The target is a Dabb family protein from Microbacteriaceae.

Target sequence: MTLRHVVAWKVAGDTEEERESLKEEFRDRLVALPSQIDVIRRFEVGLNDAGGADNFDVVLVSEFDDEDALHAYITHPVHQEVVAFVRANTVGRAGVDYTL

Starting nanobody, numbered sequentially along its chain: EVQLVESGGGLVQPGRSLTLSCAASGFSFSFYIMGWYRQAPGKQRELVAAIYRTSTYYADSVKGRFTISRDNAKNSIYLQMNSLRPEDTALYYCAAIDDDTEEPYWGQGTQVTVSS

The predicted pose of the binder on its target:
Amino acid sequence: MTLRHVVAWKVAGDTEEERESLKEEFRDRLVALPSQIDVIRRFEVGLNDAGGADNFDVVLVSEFDDEDALHAYITHPVHQEVVAFVRANTVGRAGVDYTL
Amino acid sequence: EVQLVESGGGLVQPGRSLTLSCAASGFSFSFYIMGWYRQAPGKQRELVAAIYRTSTYYADSVKGRFTISRDNAKNSIYLQMNSLRPEDTALYYCAAIDDDTEEPYWGQGTQVTVSS
């Protein structure tokens, strides 16, 4: 079984420059996770650079072997540092988890 | 409002047992991953054990010695710690992690000291 975990976020920030800076820092924090969390099977990060202003800013497309692996990722202390960044710097989140 | 109150920490001799408790309020357990983390002085916080519905997780260093459980009627989780070792000495934190947003709520921690 493969579980796909997809999350999109809208970053905070009052100016375009602030929002672009947050998108880049968020990507950098996310891409550092696979080398530290061994349950991750697929981990792709995208930044909105081709869509309209109403689109969300960052997307994660990730895969895990099962729900237990996803929970190991969610509870991992290294991941929780990224969650703290998200809490401080985003204003919207949408998630979809589905099996393949 | 999510609230987590830990209890049961203390000073114990090596080889003895201790049970930690965490009373939770303000949420439904079915939407939260409940866990015990610990942090020793000068060390990074580590996940010790977690429970979500019927699934449990244990760090390798505690597997076979520690047991996480929950009592939905009391809105509580427990950590039974057997065969305690000096390296188990740490501040132990209860956590509730929202399954949907992944955001954590933390208790204030309870100290466990294993010393002869």

Every structure and binding effect described here is a computer prediction, not a measurement.

Problem: Round 1 makes the mutation Y57->Q in the binder's CDR2. What does trading an aromatic ring for an amide do?

Solution: It is predicted to be advantageous. Y57 has no lasting contact, whereas Q57 rests against target A72 and hydrogen-bonds to target T75. The flexible amide seems better placed to reach this helix. The mutant becomes the working design.

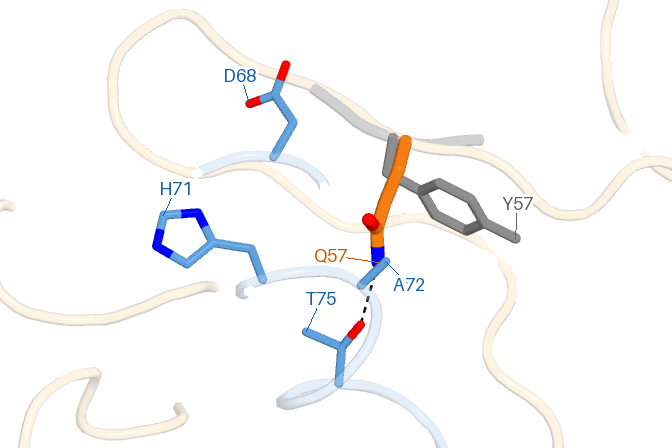
Y57->Q, with the old side chain gray, the new one orange, and target D68, H71, A72 and T75 blue. The close-ups each come from a single predicted structure, whose polar contacts are dashed; the text counts only contacts that most of the models share.

Problem: Round 2 combines Q57->E with P104->A in CDR3. How does the pair fare?

Solution: It is predicted to be tolerated, without gain, so the working design stands. E57 still touches target A72 but loses the hydrogen bond to T75. A104 only grazes target Q80, which the proline lies against.

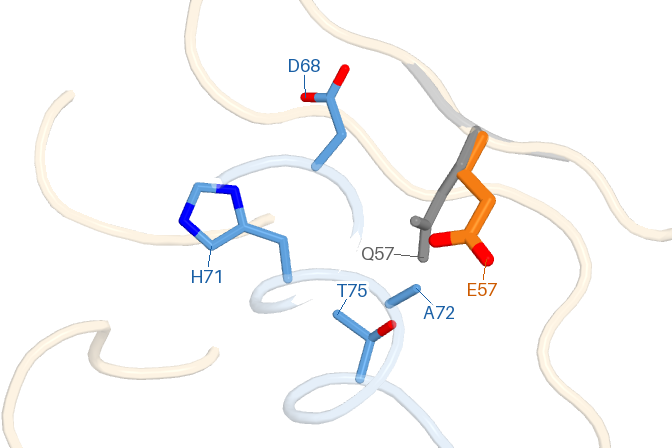
Q57->E beside target D68, H71, A72 and T75.

Problem: What happens when round 3 enlarges a CDR2 side chain with A50->H?

Solution: The predicted effect is neutral, and alanine stays. A50 hardly reaches target T75, while H50 contacts target H71 and T75 and hydrogen-bonds to the latter. Binder Q57 shifts its own bond from T75 to the backbone of target D68, so the gain may be merely an exchange.

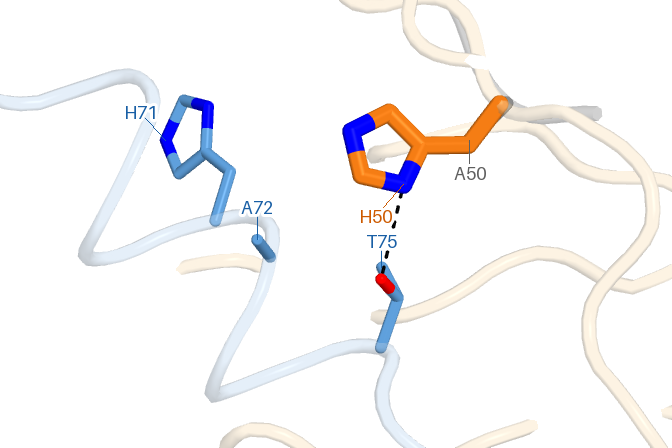
A50->H with target H71, A72 and T75.

Problem: Round 4 tries I97->S in the binder's CDR3. How does a small polar residue serve here?

Solution: It is predicted to be severely damaging and is dropped. Isoleucine sits against target T75, and with serine the complex cannot be modelled reliably. That nonpolar contact may help seat the loop.

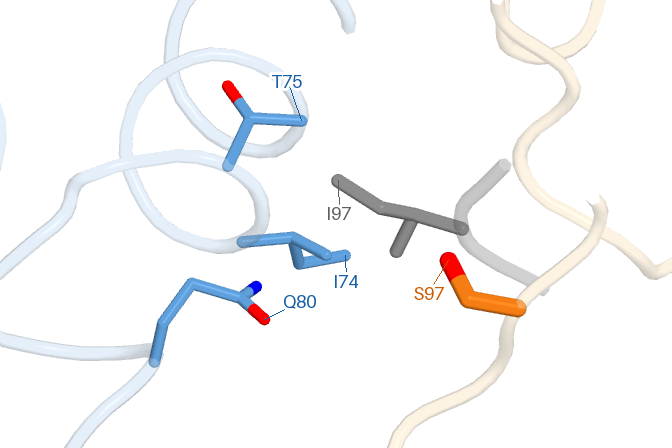
I97->S near target I74, T75 and Q80.

Problem: In round 5, D99->F replaces a CDR3 acid with an aromatic ring. What follows?

Solution: The swap is predicted to be tolerated, but it is not kept. D99 only brushes target I74, whereas F99 lies against target H71 and I74, and binder Y37 gains a hydrogen bond to target Q80. The contacts do not explain the lack of benefit.

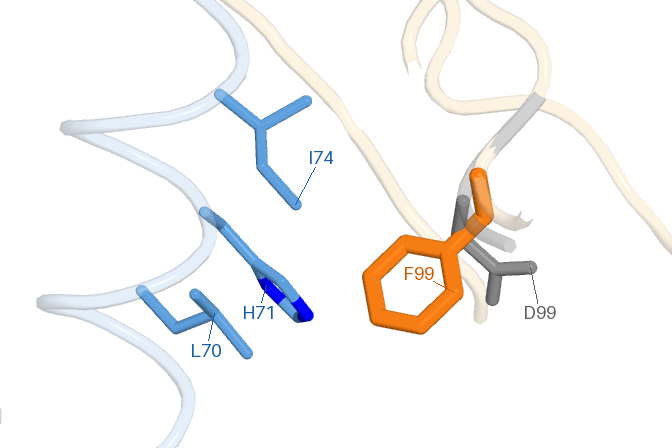
D99->F with target L70, H71 and I74.

Problem: Round 6 makes P104->A by itself. What does it do alone?

Solution: It is predicted to be advantageous and joins the working design. Alanine gives up proline's packing against target Q80, only skimming Q80 and R87, but binder E103 now meets target V83. Removing the rigid ring may let the loop settle. By inference, Q57->E cancels this benefit in round 2.

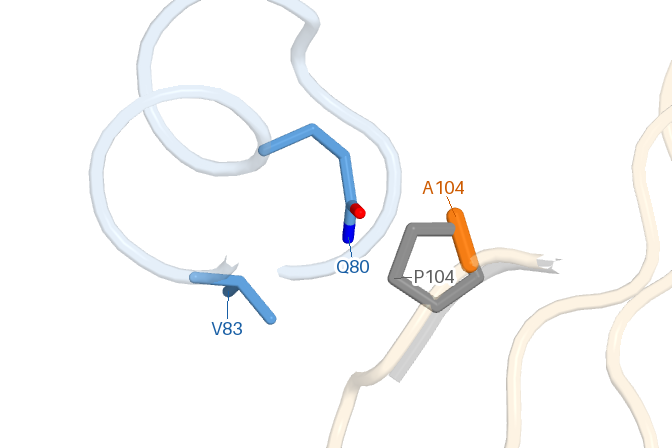
P104->A beside target Q80 and V83.

Problem: Round 7 adds opposite charges, Y52->K in CDR2 and A104->D in CDR3. What is their effect?

Solution: Together they are predicted to be highly damaging, and neither is kept. Beforehand, Y52 leans on target H71 and A104 lies near target Q80 and R87. The mutant yields no dependable structure, and this round cannot divide the blame.

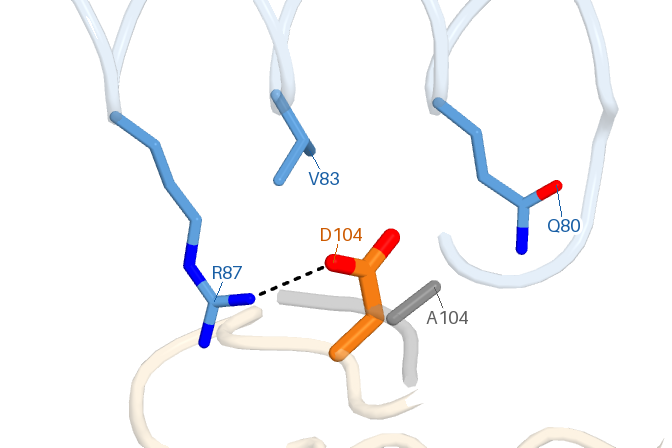
A104->D with target Q80, V83 and R87.

Problem: What comes of removing a CDR3 charge with E102->Q in round 8?

Solution: The mutation is predicted to be damaging, so glutamate remains. Glutamine preserves the hydrogen bonds to target H5, H79 and Q80 but loses the salt bridge to target R93, and binder E103 leaves target V83. With shape nearly unchanged, the charge appears to matter.

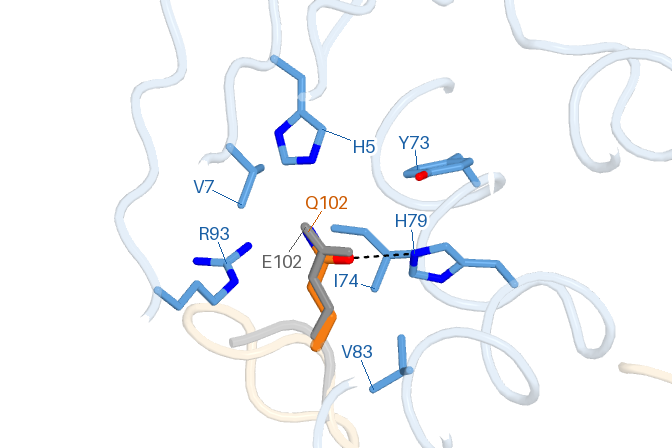
E102->Q among target H5, I74, H79, V83 and R93.

Problem: Round 9 shrinks a hydrophobic CDR1 residue with F29->V. Does it matter?

Solution: It is predicted to make little difference and is set aside. Neither side chain holds a contact with the target, and binder I33 parts from target I74 at no evident cost.

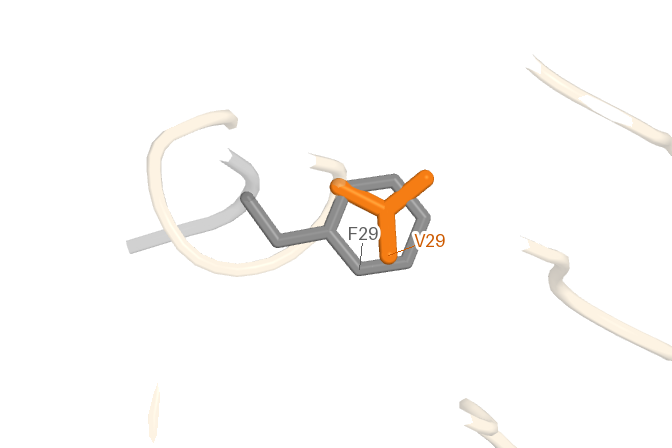
F29->V, with no target residue close enough to draw.

Problem: Round 10 puts an amide into CDR3 with A104->N. How does it compare?

Solution: It is predicted to be severely damaging, and alanine stays. Asparagine turns faint contacts with target Q80 and R87 into hydrogen bonds, and the binder's T101 backbone bonds to target R93. However, binder E102 loses its backbone bond to Q80, and binder E103 comes away from target V83 and R87. The new bonds apparently displace more valuable contacts.

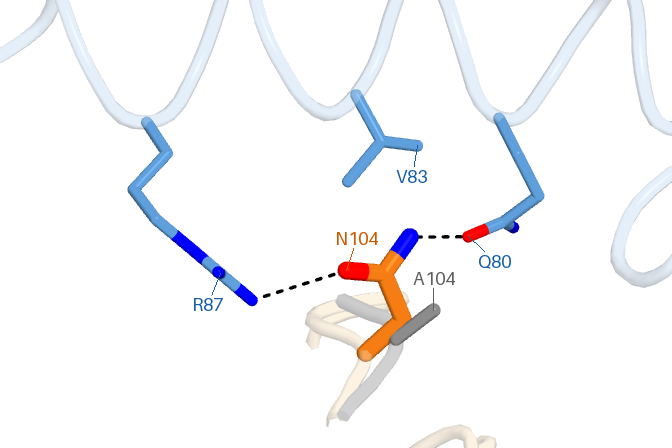
A104->N beside target Q80, V83 and R87.

Problem: What does the smaller side chain of Y52->T do in round 11?

Solution: Threonine is predicted to be tolerated, though the working design keeps tyrosine. Both rest on target H71, suggesting that this contact does not require a ring.

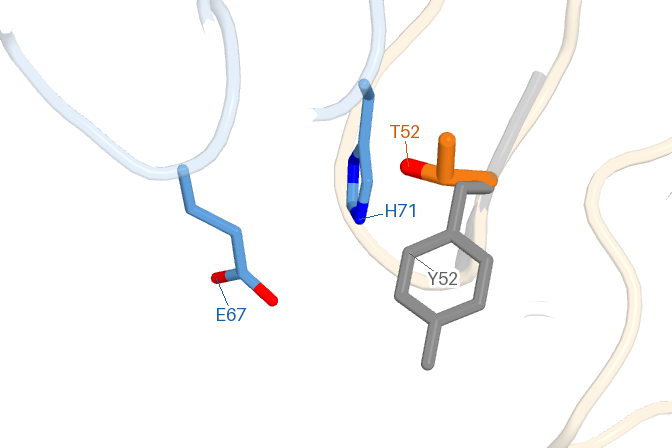
Y52->T with target E67 and H71.

Problem: Round 12 tries a longer amide, A104->Q. What is the result?

Solution: This is predicted to be strongly damaging and is discarded. Alanine's light touch on target Q80 and R87 gives way to a complex too uncertain to interpret. Taken with asparagine, it suggests that larger polar groups fit poorly here.

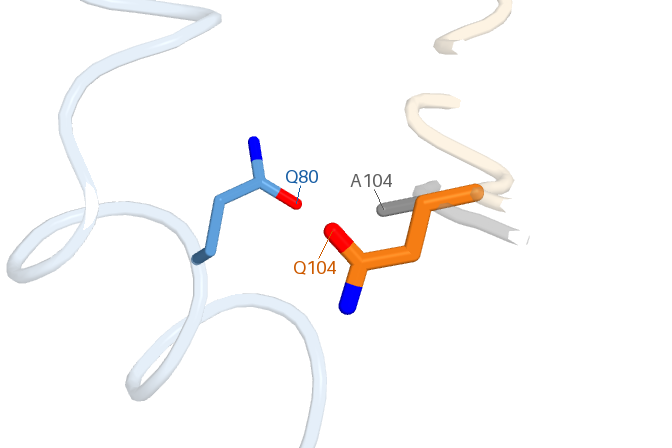
A104->Q near target Q80.

Problem: Round 13 isolates Y52->K. How does lysine fare alone?

Solution: It is predicted to be very damaging, so tyrosine stays. Both contact target H71, leaving the loss unexplained by contacts. Since threonine is tolerated, lysine's charge or length is a likelier cause than the missing ring.

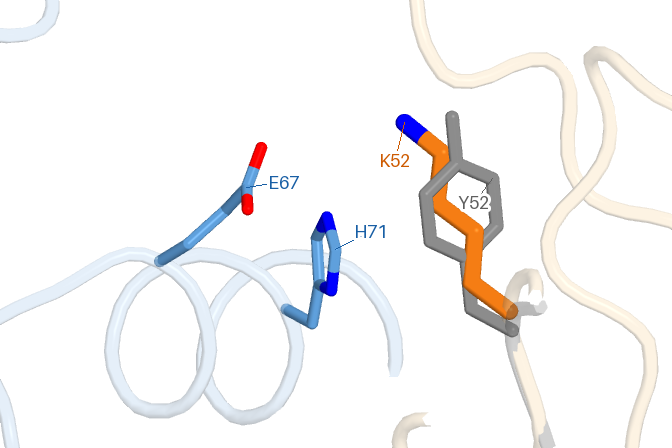
Y52->K beside target E67 and H71.

Problem: Round 14 removes one CDR3 acid and adds another, with D98->N and Y105->E. What is the net effect?

Solution: The pair is predicted to be advantageous, and both enter the working design. Y105 scarcely meets target R87, whereas E105 forms a salt bridge with it. Binder position 98 has no stable contact before or after. The bridge is a plausible explanation, but neither mutation is tested alone.

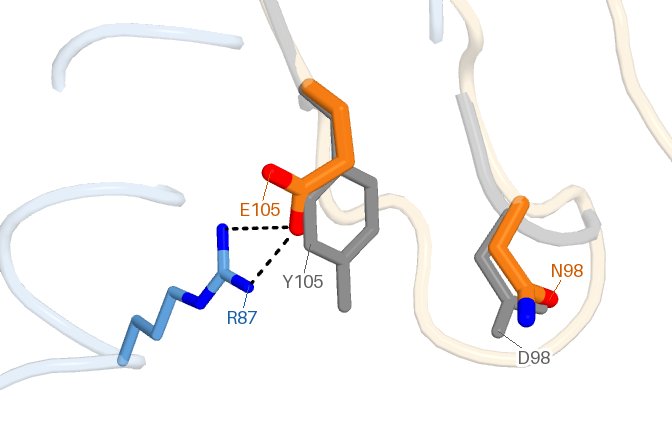
Y105->E and D98->N with target R87.

Problem: In round 15, F31->D brings an acid into CDR1. What changes?

Solution: Very little, as the mutation is predicted to be tolerated. Neither residue engages the target consistently, which probably explains the indifference. The working design retains F31.

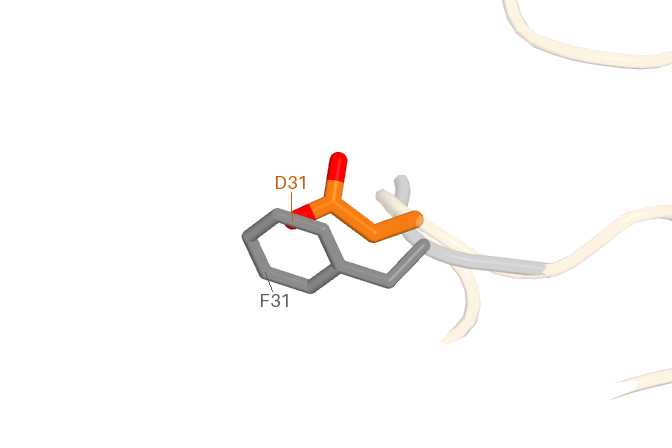
F31->D, with no target residue near enough to show.

Problem: How does the binder respond to Q57->H together with A104->S in round 16?

Solution: The combination is predicted to be damaging and is left behind. H57 loses glutamine's hydrogen bond to target T75. S104 keeps the backbone bond that A104 now makes to target R87 and adds a bond to target Q80. Losing the T75 bond may outweigh that addition, though serine could also be at fault.

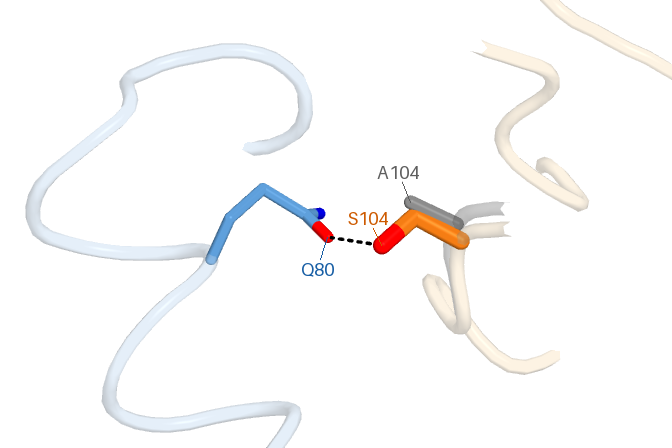
A104->S next to target Q80.

Problem: Round 17 pairs F29->V with a CDR3 charge reversal, D99->R. What happens?

Solution: These mutations are predicted to be advantageous, and both are carried forward. D99 only skims target H71 and I74, while R99 lies along I74 and forms a salt bridge with target D97. V29 remains away from the interface, and binder I33 loses contact with target H71 and T75. Because F29->V alone is neutral in an earlier design, arginine probably supplies the gain.

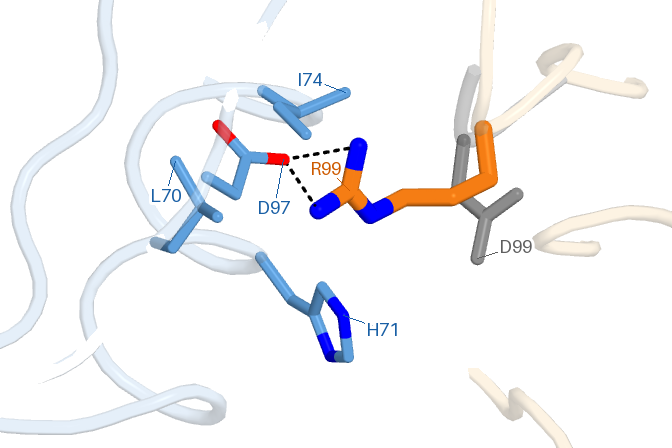
D99->R with target L70, H71, I74 and D97.

Problem: Round 18 places arginine in CDR2 with Y52->R. How does it do there?

Solution: It is predicted to be severely damaging and is not adopted. R52 keeps tyrosine's packing against target H71, hydrogen-bonds to it and forms a salt bridge with target D68. Binder I33 and R99 also gain contacts with H71. These additions do not explain the loss, but the parallel with lysine suggests that long, positive side chains are unsuitable here.

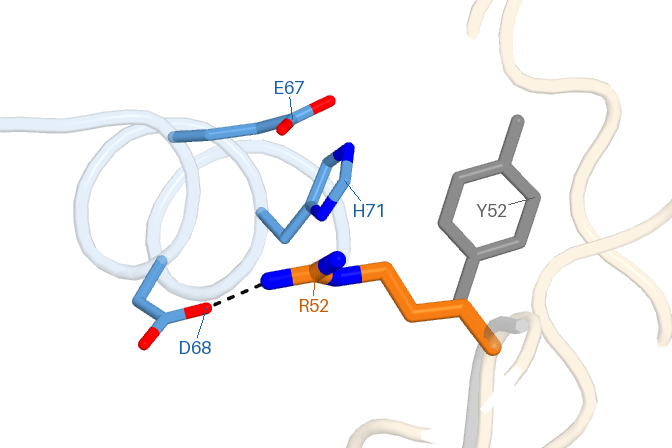
Y52->R beside target E67, D68 and H71.

The best design is that of round 17, which is predicted to be far better than the start and has a confidently modelled interface. It carries F29->V, Y57->Q, D98->N, D99->R, P104->A and Y105->E.

Final sequence: EVQLVESGGGLVQPGRSLTLSCAASGFSVSFYIMGWYRQAPGKQRELVAAIYRTSTQYADSVKGRFTISRDNAKNSIYLQMNSLRPEDTALYYCAAINRDTEEAEWGQGTQVTVSS

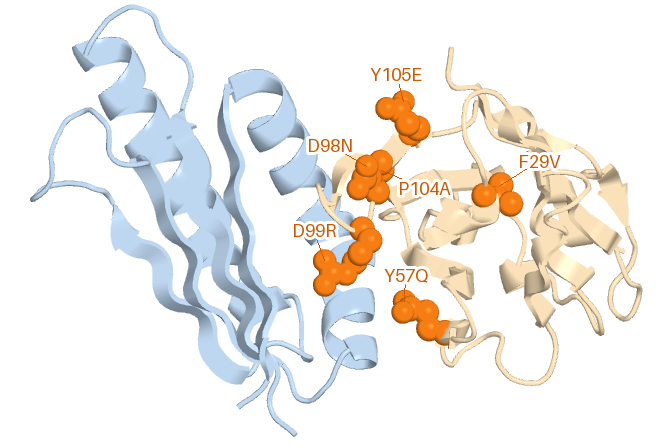
The final complex, with the target pale blue, the binder pale orange and side chains that differ from the start as orange spheres.

Against this target, the predictions favor a CDR3 whose charges match their local partners. Binder E102 should stay acidic, pairing with target R93 while hydrogen-bonding to target H5 and H79. Binder E103 and E105 pair with target R87, and arginine at binder position 99 reaches target D97. The backbones of binder D100 and A104 add bonds to target R93 and R87, respectively.

Around target T75, the models favor nonpolar packing from binder I97 and a neutral amide at binder position 57, with framework Y37 bonding to the T75 backbone. Target H71 is best met by an uncharged residue at binder position 52, either tyrosine or threonine.

In the binder, the predictions argue against lysine or arginine at 52, serine at 97, loss of the charge at 102, and larger polar residues at 104, where alanine does best. Extra hydrogen bonds and salt bridges do not by themselves ensure better predicted binding, so each is best judged alongside what happens to its neighbors.